# Fitting a nanobody to a mixed surface on a FAM124 domain

This site on a FAM124 domain-containing protein from Amniota posed a problem of mixed chemistry. Its strands and loops set aromatic and aliphatic side chains right beside arginines and lysines, so a binder had to reckon with greasy surface and charge together. All structures were computed, and every shift in binding is a prediction that no measurement has checked.

Target sequence: MSVLLFLQENLGEERLFRVLDSLQHWPWQCYPTQNTQGRPCPYILANQEFYSLDSQMPIWGVRQVHCGTEILRVTLYCSFDNYEDAIRLYAMILQREATLQKSNFCFFVLYSTETFALQLSLKQLPLGTSVDPKEASVLQFKVQEIGQLVPLLPHPCVPISRTRWQTQDYDGNKILLQVQLNPGLGVRNEFPPQMDGSAPPSTEKDKKDQQLQQKFEHLSYGSGSSIHTLKVL

Starting nanobody (VHH): QVQLVESGGGLVRPGGSLRLSCAASGSTISGYDMGWYRQAPGKQRELVARIYVDGDTKYADSVKGRFTISRDNAKNAVYLQMNSLKPEDTAVYYCNARDERDPDDEYWGQGTQVTVSS

Structure prediction before any mutation:
Amino acid sequence: MSVLLFLQENLGEERLFRVLDSLQHWPWQCYPTQNTQGRPCPYILANQEFYSLDSQMPIWGVRQVHCGTEILRVTLYCSFDNYEDAIRLYAMILQREATLQKSNFCFFVLYSTETFALQLSLKQLPLGTSVDPKEASVLQFKVQEIGQLVPLLPHPCVPISRTRWQTQDYDGNKILLQVQLNPGLGVRNEFPPQMDGSAPPSTEKDKKDQQLQQKFEHLSYGSGSSIHTLKVL
Amino acid sequence: QVQLVESGGGLVRPGGSLRLSCAASGSTISGYDMGWYRQAPGKQRELVARIYVDGDTKYADSVKGRFTISRDNAKNAVYLQMNSLKPEDTAVYYCNARDERDPDDEYWGQGTQVTVSS
Repeated sequence: MSVLLFLQENLGEERLFRVLDSLQHWPWQCYPTQNTQGRPCPYILANQEFYSLDSQMPIWGVRQVHCGTEILRVTLYCSFDNYEDAIRLYAMILQREATLQKSNFCFFVLYSTETFALQLSLKQLPLGTSVDPKEASVLQFKVQEIGQLVPLLPHPCVPISRTRWQTQDYDGNKILLQVQLNPGLGVRNEFPPQMDGSAPPSTEKDKKDQQLQQKFEHLSYGSGSSIHTLKVL
Repeated sequence: QVQLVESGGGLVRPGGSLRLSCAASGSTISGYDMGWYRQAPGKQRELVARIYVDGDTKYADSVKGRFTISRDNAKNAVYLQMNSLKPEDTAVYYCNARDERDPDDEYWGQGTQVTVSS
């Protein structure tokens, strides 16, 4: 899994430099172009530097664009043989066709405004290159119902809560399916839950961790104005 | 797919002018940033000029004030007006089309020779 942030250069060089400066300093590490055996690492683009917090997190990159919409693009990688199956799978989950489809790359627009777009892209890896699924990074998709979807999935769905099921795509990328409960048939609890007082964050590290979580939690995917966030474990 | 064909290269004396043309086919160029690159013998290919989708331009320092890039989306064409040519401008000139939002969506022409000599 990779994340590319496309930032418009005309909205201020300082914003771009702050993002790059954050990615170029601890705790971020440059993602290598070659492994310890001298082979090219998977997911490399010749003109793109990637950064990661650790091996179980998505790799991040930043690109400048001259004008137009800013983009947050989440890319899932497909083995050579699974690319077309993955397109059909995500089109079915998203209930939409790819906005752009090429022989080895496609994307879906998940959410858009006049100035911003959130995209899911699928990229076909070369023959013989394996996908490395990220255990700590999972995309969550809102679905209307799970029962008709389950028989069409390549892997079993495992319940993790009343409304969420975990499964995998053809390449072992983890996905969450969030089902919206029907409130019209249920008895609602009209009493607010009691809230315990909690101590405010007391350290600079806690503030930095909260800012990083906010960046990941602001990723959105929606149908009918619902917001879904990329969860980083 | 976009196909790019350059024309208008040739031999010219120092201080002369040339106008390069790049005709595109297969798809419209209106969604692409267009550019001219050059490569002299034994040197790396370098950006000469770029014209963005919104019409903004960028030039290499070595050609600022002498070269002008333009586009005509209706004719599906891009031009490079080269004035005050110098021997150092001698190179093969390539037309380029790219989408900043699709790193793999990039196309090159075959190139046209420009020679500046007495």

Numbering runs sequentially along each chain, without an antibody scheme. Every mutation was in the binder and was made on the baseline, the best design up to that point.

At the start, the binder's CDR2 met the target's H66 and C67. CDR3 lay across the strands, where its aspartates paired with the target's K102 and K123.

## The CDR3 tip

The first variant, P to R at position 103 with D to M at position 104, lowered predicted affinity. The proline had rested against the target's R63, and the aspartate had paired with K123. In a shifted pose, the arginine reached the target's F6, V65 and I71, and the methionine covered L45 and F105. Binder E100 lost its hold on the target's V65 and H66, a cost the new contacts apparently did not repay.

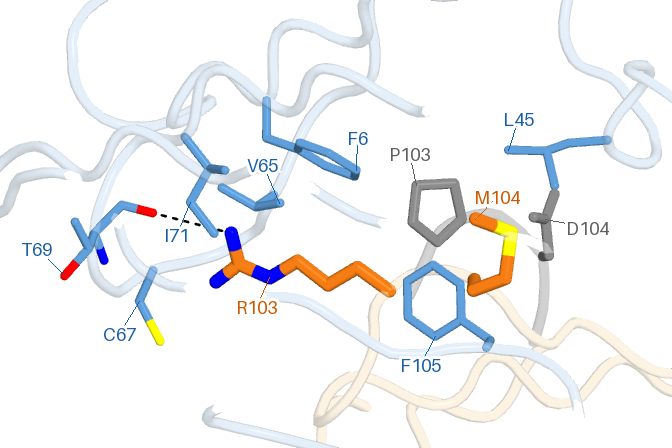
P to R at position 103 and D to M at position 104 near target F6, L45 and F105, with the old binder laid onto the new pose (old side chains gray, new orange, target blue). Throughout, dashed lines are the polar contacts of just the one model drawn; some don't hold up in repeat predictions, and the text doesn't count them.

D to Y at position 104 left predicted affinity about level, and the starting design remained the baseline. The ring lay against the target's L45, F105 and K123 and hydrogen-bonded to Y77, seemingly an even trade for the salt bridge.

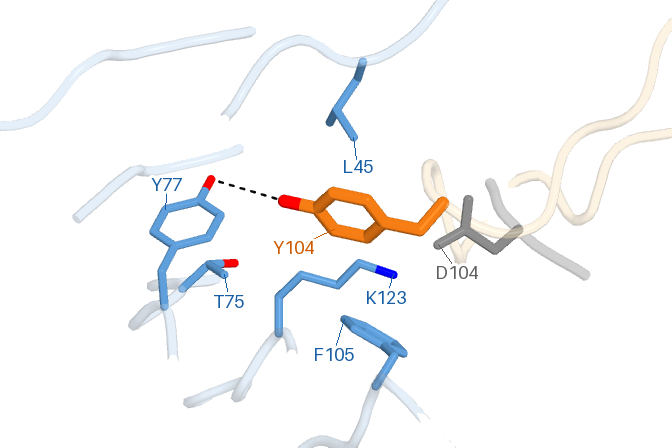
D to Y at position 104, with target L45, Y77, F105 and K123.

Combining R to W at position 101, D to V at position 102 and P to G at position 103 had a negative predicted effect. No reliable pose emerged. Gone were the arginine that hydrogen-bonded to the target's C67 and T69 backbone, the aspartate paired with K102, and a proline that may have stiffened the loop.

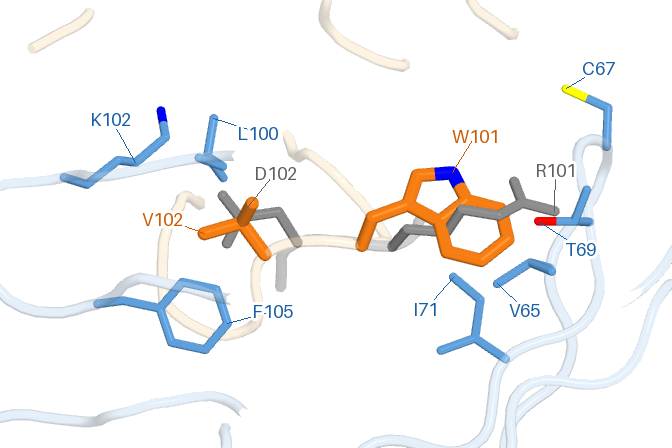
R to W at position 101 and D to V at position 102, with target V65, I71, K102 and F105.

## CDR2 and CDR3 around the target's H66

With D to E at position 54, D to Y at position 56 and P to D at position 103, the modelled interaction became far weaker. The old CDR2 aspartates had touched the target's C67 and hydrogen-bonded to H66, respectively. The variant could not be placed with confidence, leaving the cause unresolved.

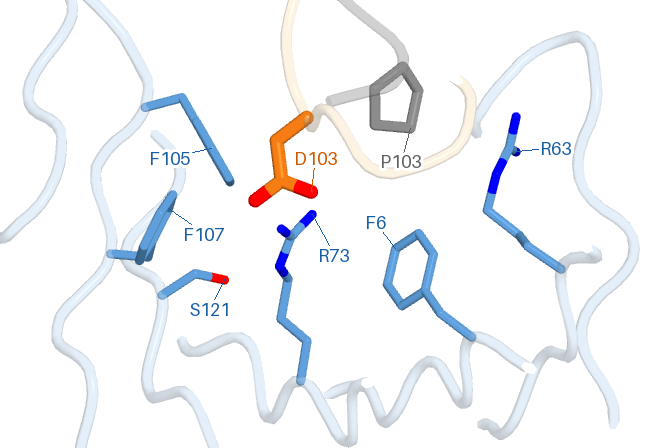
P to D at position 103, laid onto the earlier pose, near target F6, R63 and R73.

Y to T at position 52 was enough to make predicted affinity fall steeply. The tyrosine had leaned on the target's H66, and without it the pose became uncertain. Threonine was probably too short to replace the ring.

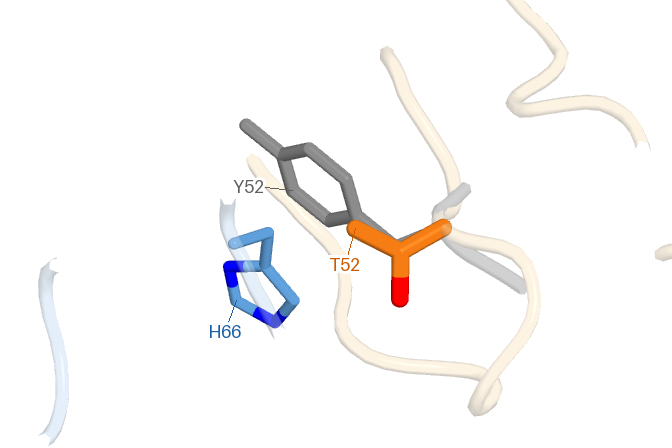
Y to T at position 52, laid onto the earlier pose, beside target H66.

Y to E at position 52, R to S at position 98 and R to Y at position 101 together scored far below the baseline in predicted binding. The variant removed a like-charge approach between binder R98 and target R63, but also the ring against H66 and the arginine lying along V65 and I71. No dependable pose showed which mattered.

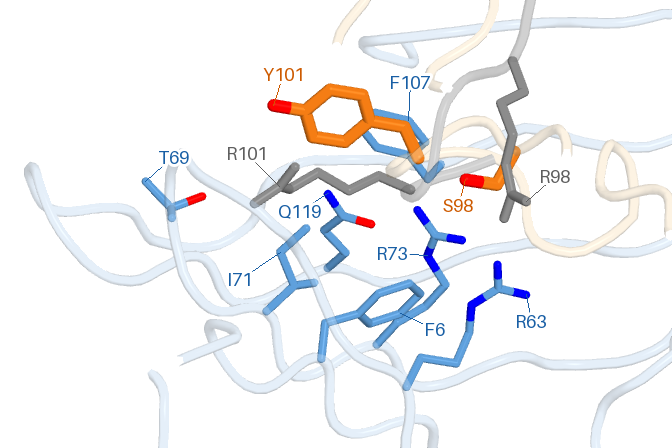
R to Y at position 101 and R to S at position 98, with target R63, I71 and R73.

The predicted effect of D to S at position 54, R to H at position 101 and P to Q at position 103 was roughly neutral. The serine left the target's C67 and only grazed H66, while the histidine kept just the main-chain hydrogen bond to R73. Gains may have compensated: the glutamine reached the target's L4 and R73, and binder Y52 and K58 engaged target E9.

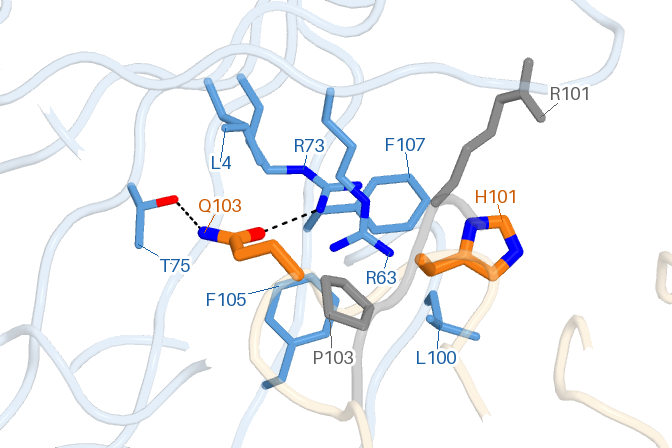
R to H at position 101 and P to Q at position 103, with target L4, R63 and R73.

Y to F at position 52 with D to R at position 56 weakened the modelled interaction greatly. Both original residues had contacted the target's H66, and the new pose was unreliable. Either the missing hydroxyl or the charge reversal could have been responsible.

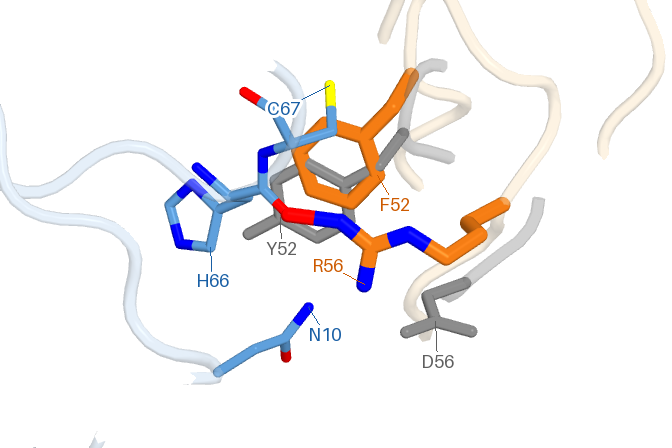
Y to F at position 52 and D to R at position 56, with target N10, H66 and C67.

Predicted affinity fell with E to R at position 100. The glutamate had fitted against the target's V65 and H66 and hydrogen-bonded to the H66 backbone, whereas the arginine merely brushed F6 and C67. Binder R101 also lost its bonds to the target's C67 and T69, suggesting that position 100 helped seat its neighbour.

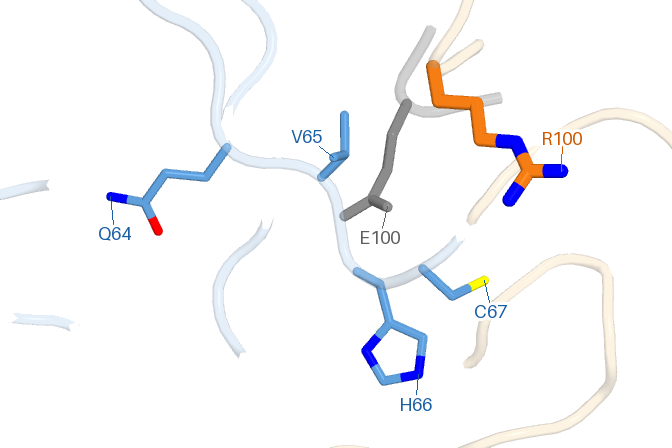
E to R at position 100, with target V65, H66 and C67.

D to N at position 54, R to Y at position 98 and R to K at position 101 made little difference to predicted affinity. The asparagine still touched the target's C67, and the tyrosine replaced the like-charge approach to R63 with a hydrogen bond. The lysine stayed against V65 and I71 but lacked the arginine's bonds to C67 and T69, perhaps cancelling any gain.

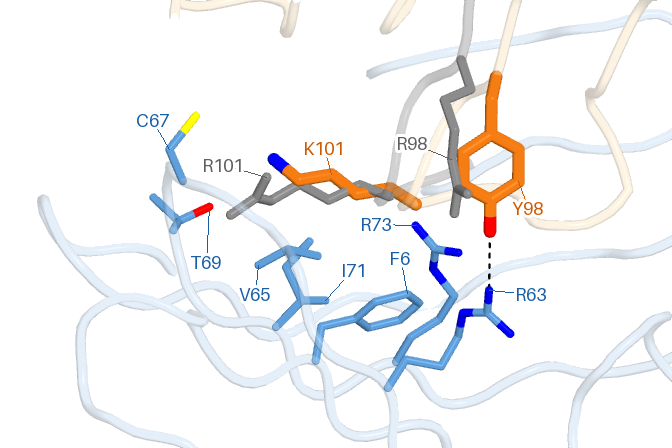
R to K at position 101 and R to Y at position 98, with target R63, V65 and I71.

A strongly negative predicted effect followed Y to I at position 52, R to I at position 101 and D to P at position 105. No pose was trustworthy. Losing the tyrosine beside the target's H66 might have sufficed, although the variant also gave up the arginine's hydrogen bonds and a salt bridge to K102. The starting design was still the baseline.

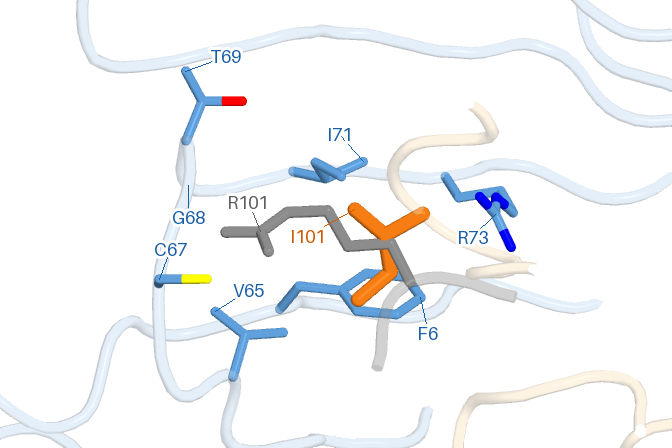
R to I at position 101, with target V65, I71 and R73.

## CDR3 across the strands

P to I at position 103 with D to Y at position 104 raised predicted affinity and became the new baseline. Where proline had touched only the target's R63, isoleucine also reached L4, F6 and A46 and made a main-chain hydrogen bond with N47. The tyrosine exchanged the salt bridge for contact with L45, A46, F105 and K123. Since tyrosine alone had been neutral, the isoleucine probably supplied or enabled the gain by filling nonpolar space.

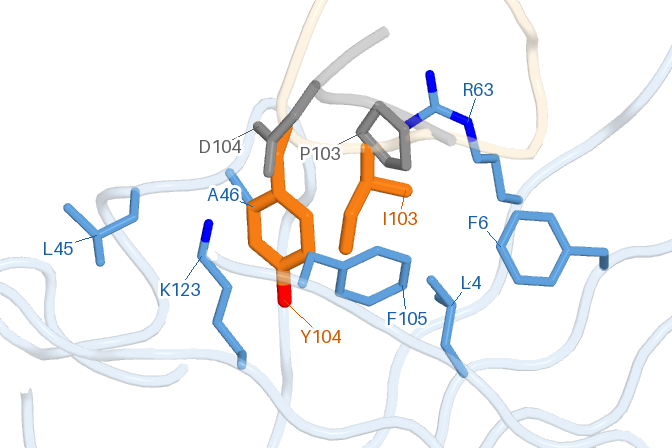
P to I at position 103 and D to Y at position 104, with target L4, F6, L45 and F105.

R to Q at position 101, I to P at position 103 and Y to D at position 104 weakened the modelled interaction. The glutamine hydrogen-bonded to the target's R73 and touched F107, abandoning V65 and I71. The reversions restored the K123 salt bridge but gave up the target's L4, F6, A46 and F105, plausibly the costlier change.

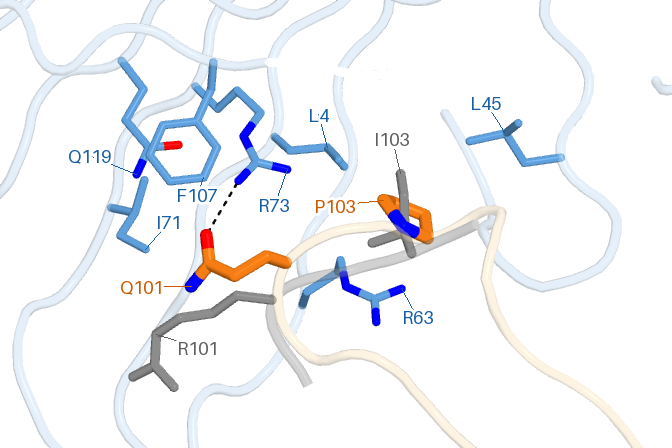
R to Q at position 101 and I to P at position 103, with target L4, R63, R73 and F107.

D to I at position 33, R to L at position 101 and Y to D at position 104 had a positive predicted effect, and all were carried forward. Position 33, in CDR1, made no stable target contact before or after. The leucine kept the main-chain bond to the target's R73 and traded the arginine's other contacts for F107, while the aspartate paired with K123. In CDR2, R50 and Y52 engaged target E9, and D54 hydrogen-bonded to H66. Closer CDR2 engagement may have helped, but no single mutation could be credited.

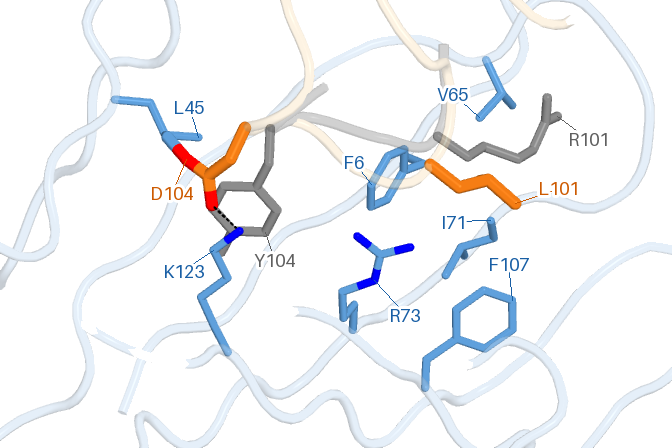
R to L at position 101 and Y to D at position 104, with target R73, F107 and K123.

On that baseline, D to Y at position 104 strengthened the modelled interaction and was kept. In place of the salt bridge, the ring spread over the target's L45, A46, F105 and K123 and hydrogen-bonded to Y77. Binder I103 regained contact with target A46. The same mutation had been neutral beside proline, so its value apparently depended on context, perhaps on the adjacent isoleucine.

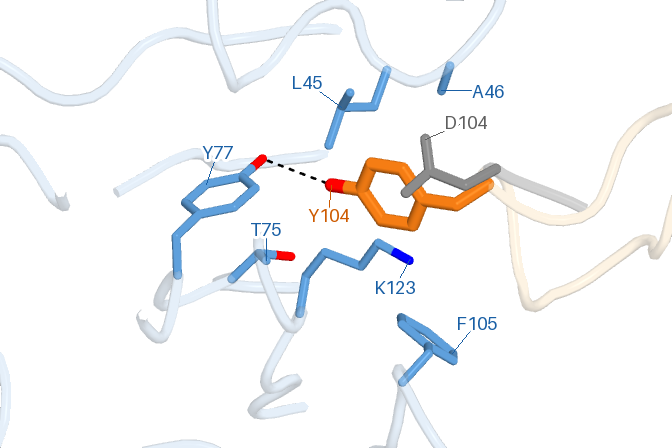
D to Y at position 104, with target L45, A46, Y77, F105 and K123.

## The interface as a whole

This last variant was the best overall, with a confidently modelled interface and predicted affinity far above the start. It differed by I33, L101, I103 and Y104.

Final nanobody: QVQLVESGGGLVRPGGSLRLSCAASGSTISGYIMGWYRQAPGKQRELVARIYVDGDTKYADSVKGRFTISRDNAKNAVYLQMNSLKPEDTAVYYCNARDELDIYDEYWGQGTQVTVSS

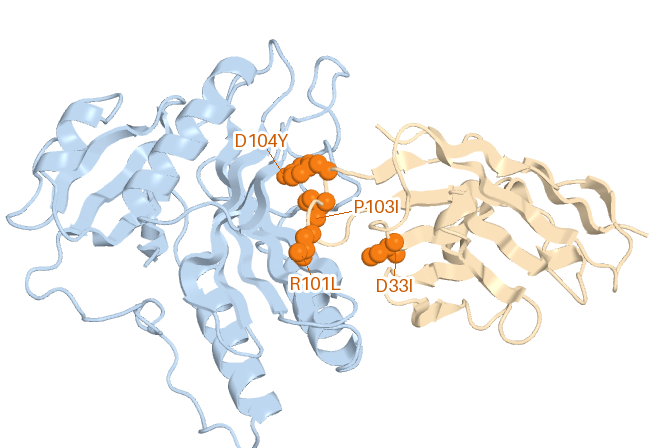
The final complex, with the target pale blue, the binder pale orange and side chains that differ from the start as orange spheres.

The predictions favored a hydrophobic CDR3 tip: an aliphatic residue at binder position 103 against the target's L4 and F6, and tyrosine at 104 over L45 and F105. Position 101 accepted several side chains, keeping its main-chain bond to target R73 in every well-defined pose.

Around this core, the favored design kept binder D102 and D105 paired with target K102, and E100 against the H66 backbone. Its CDR2 offered R50 and K58 to target E9, D54 and D56 to H66, and Y52 to both.

The predictions argued against arginine at binder position 100, and against arginine at 103 combined with methionine at 104. Above all, they disfavored replacing Y52: every variant lacking it had far lower predicted affinity, though only threonine was tested alone.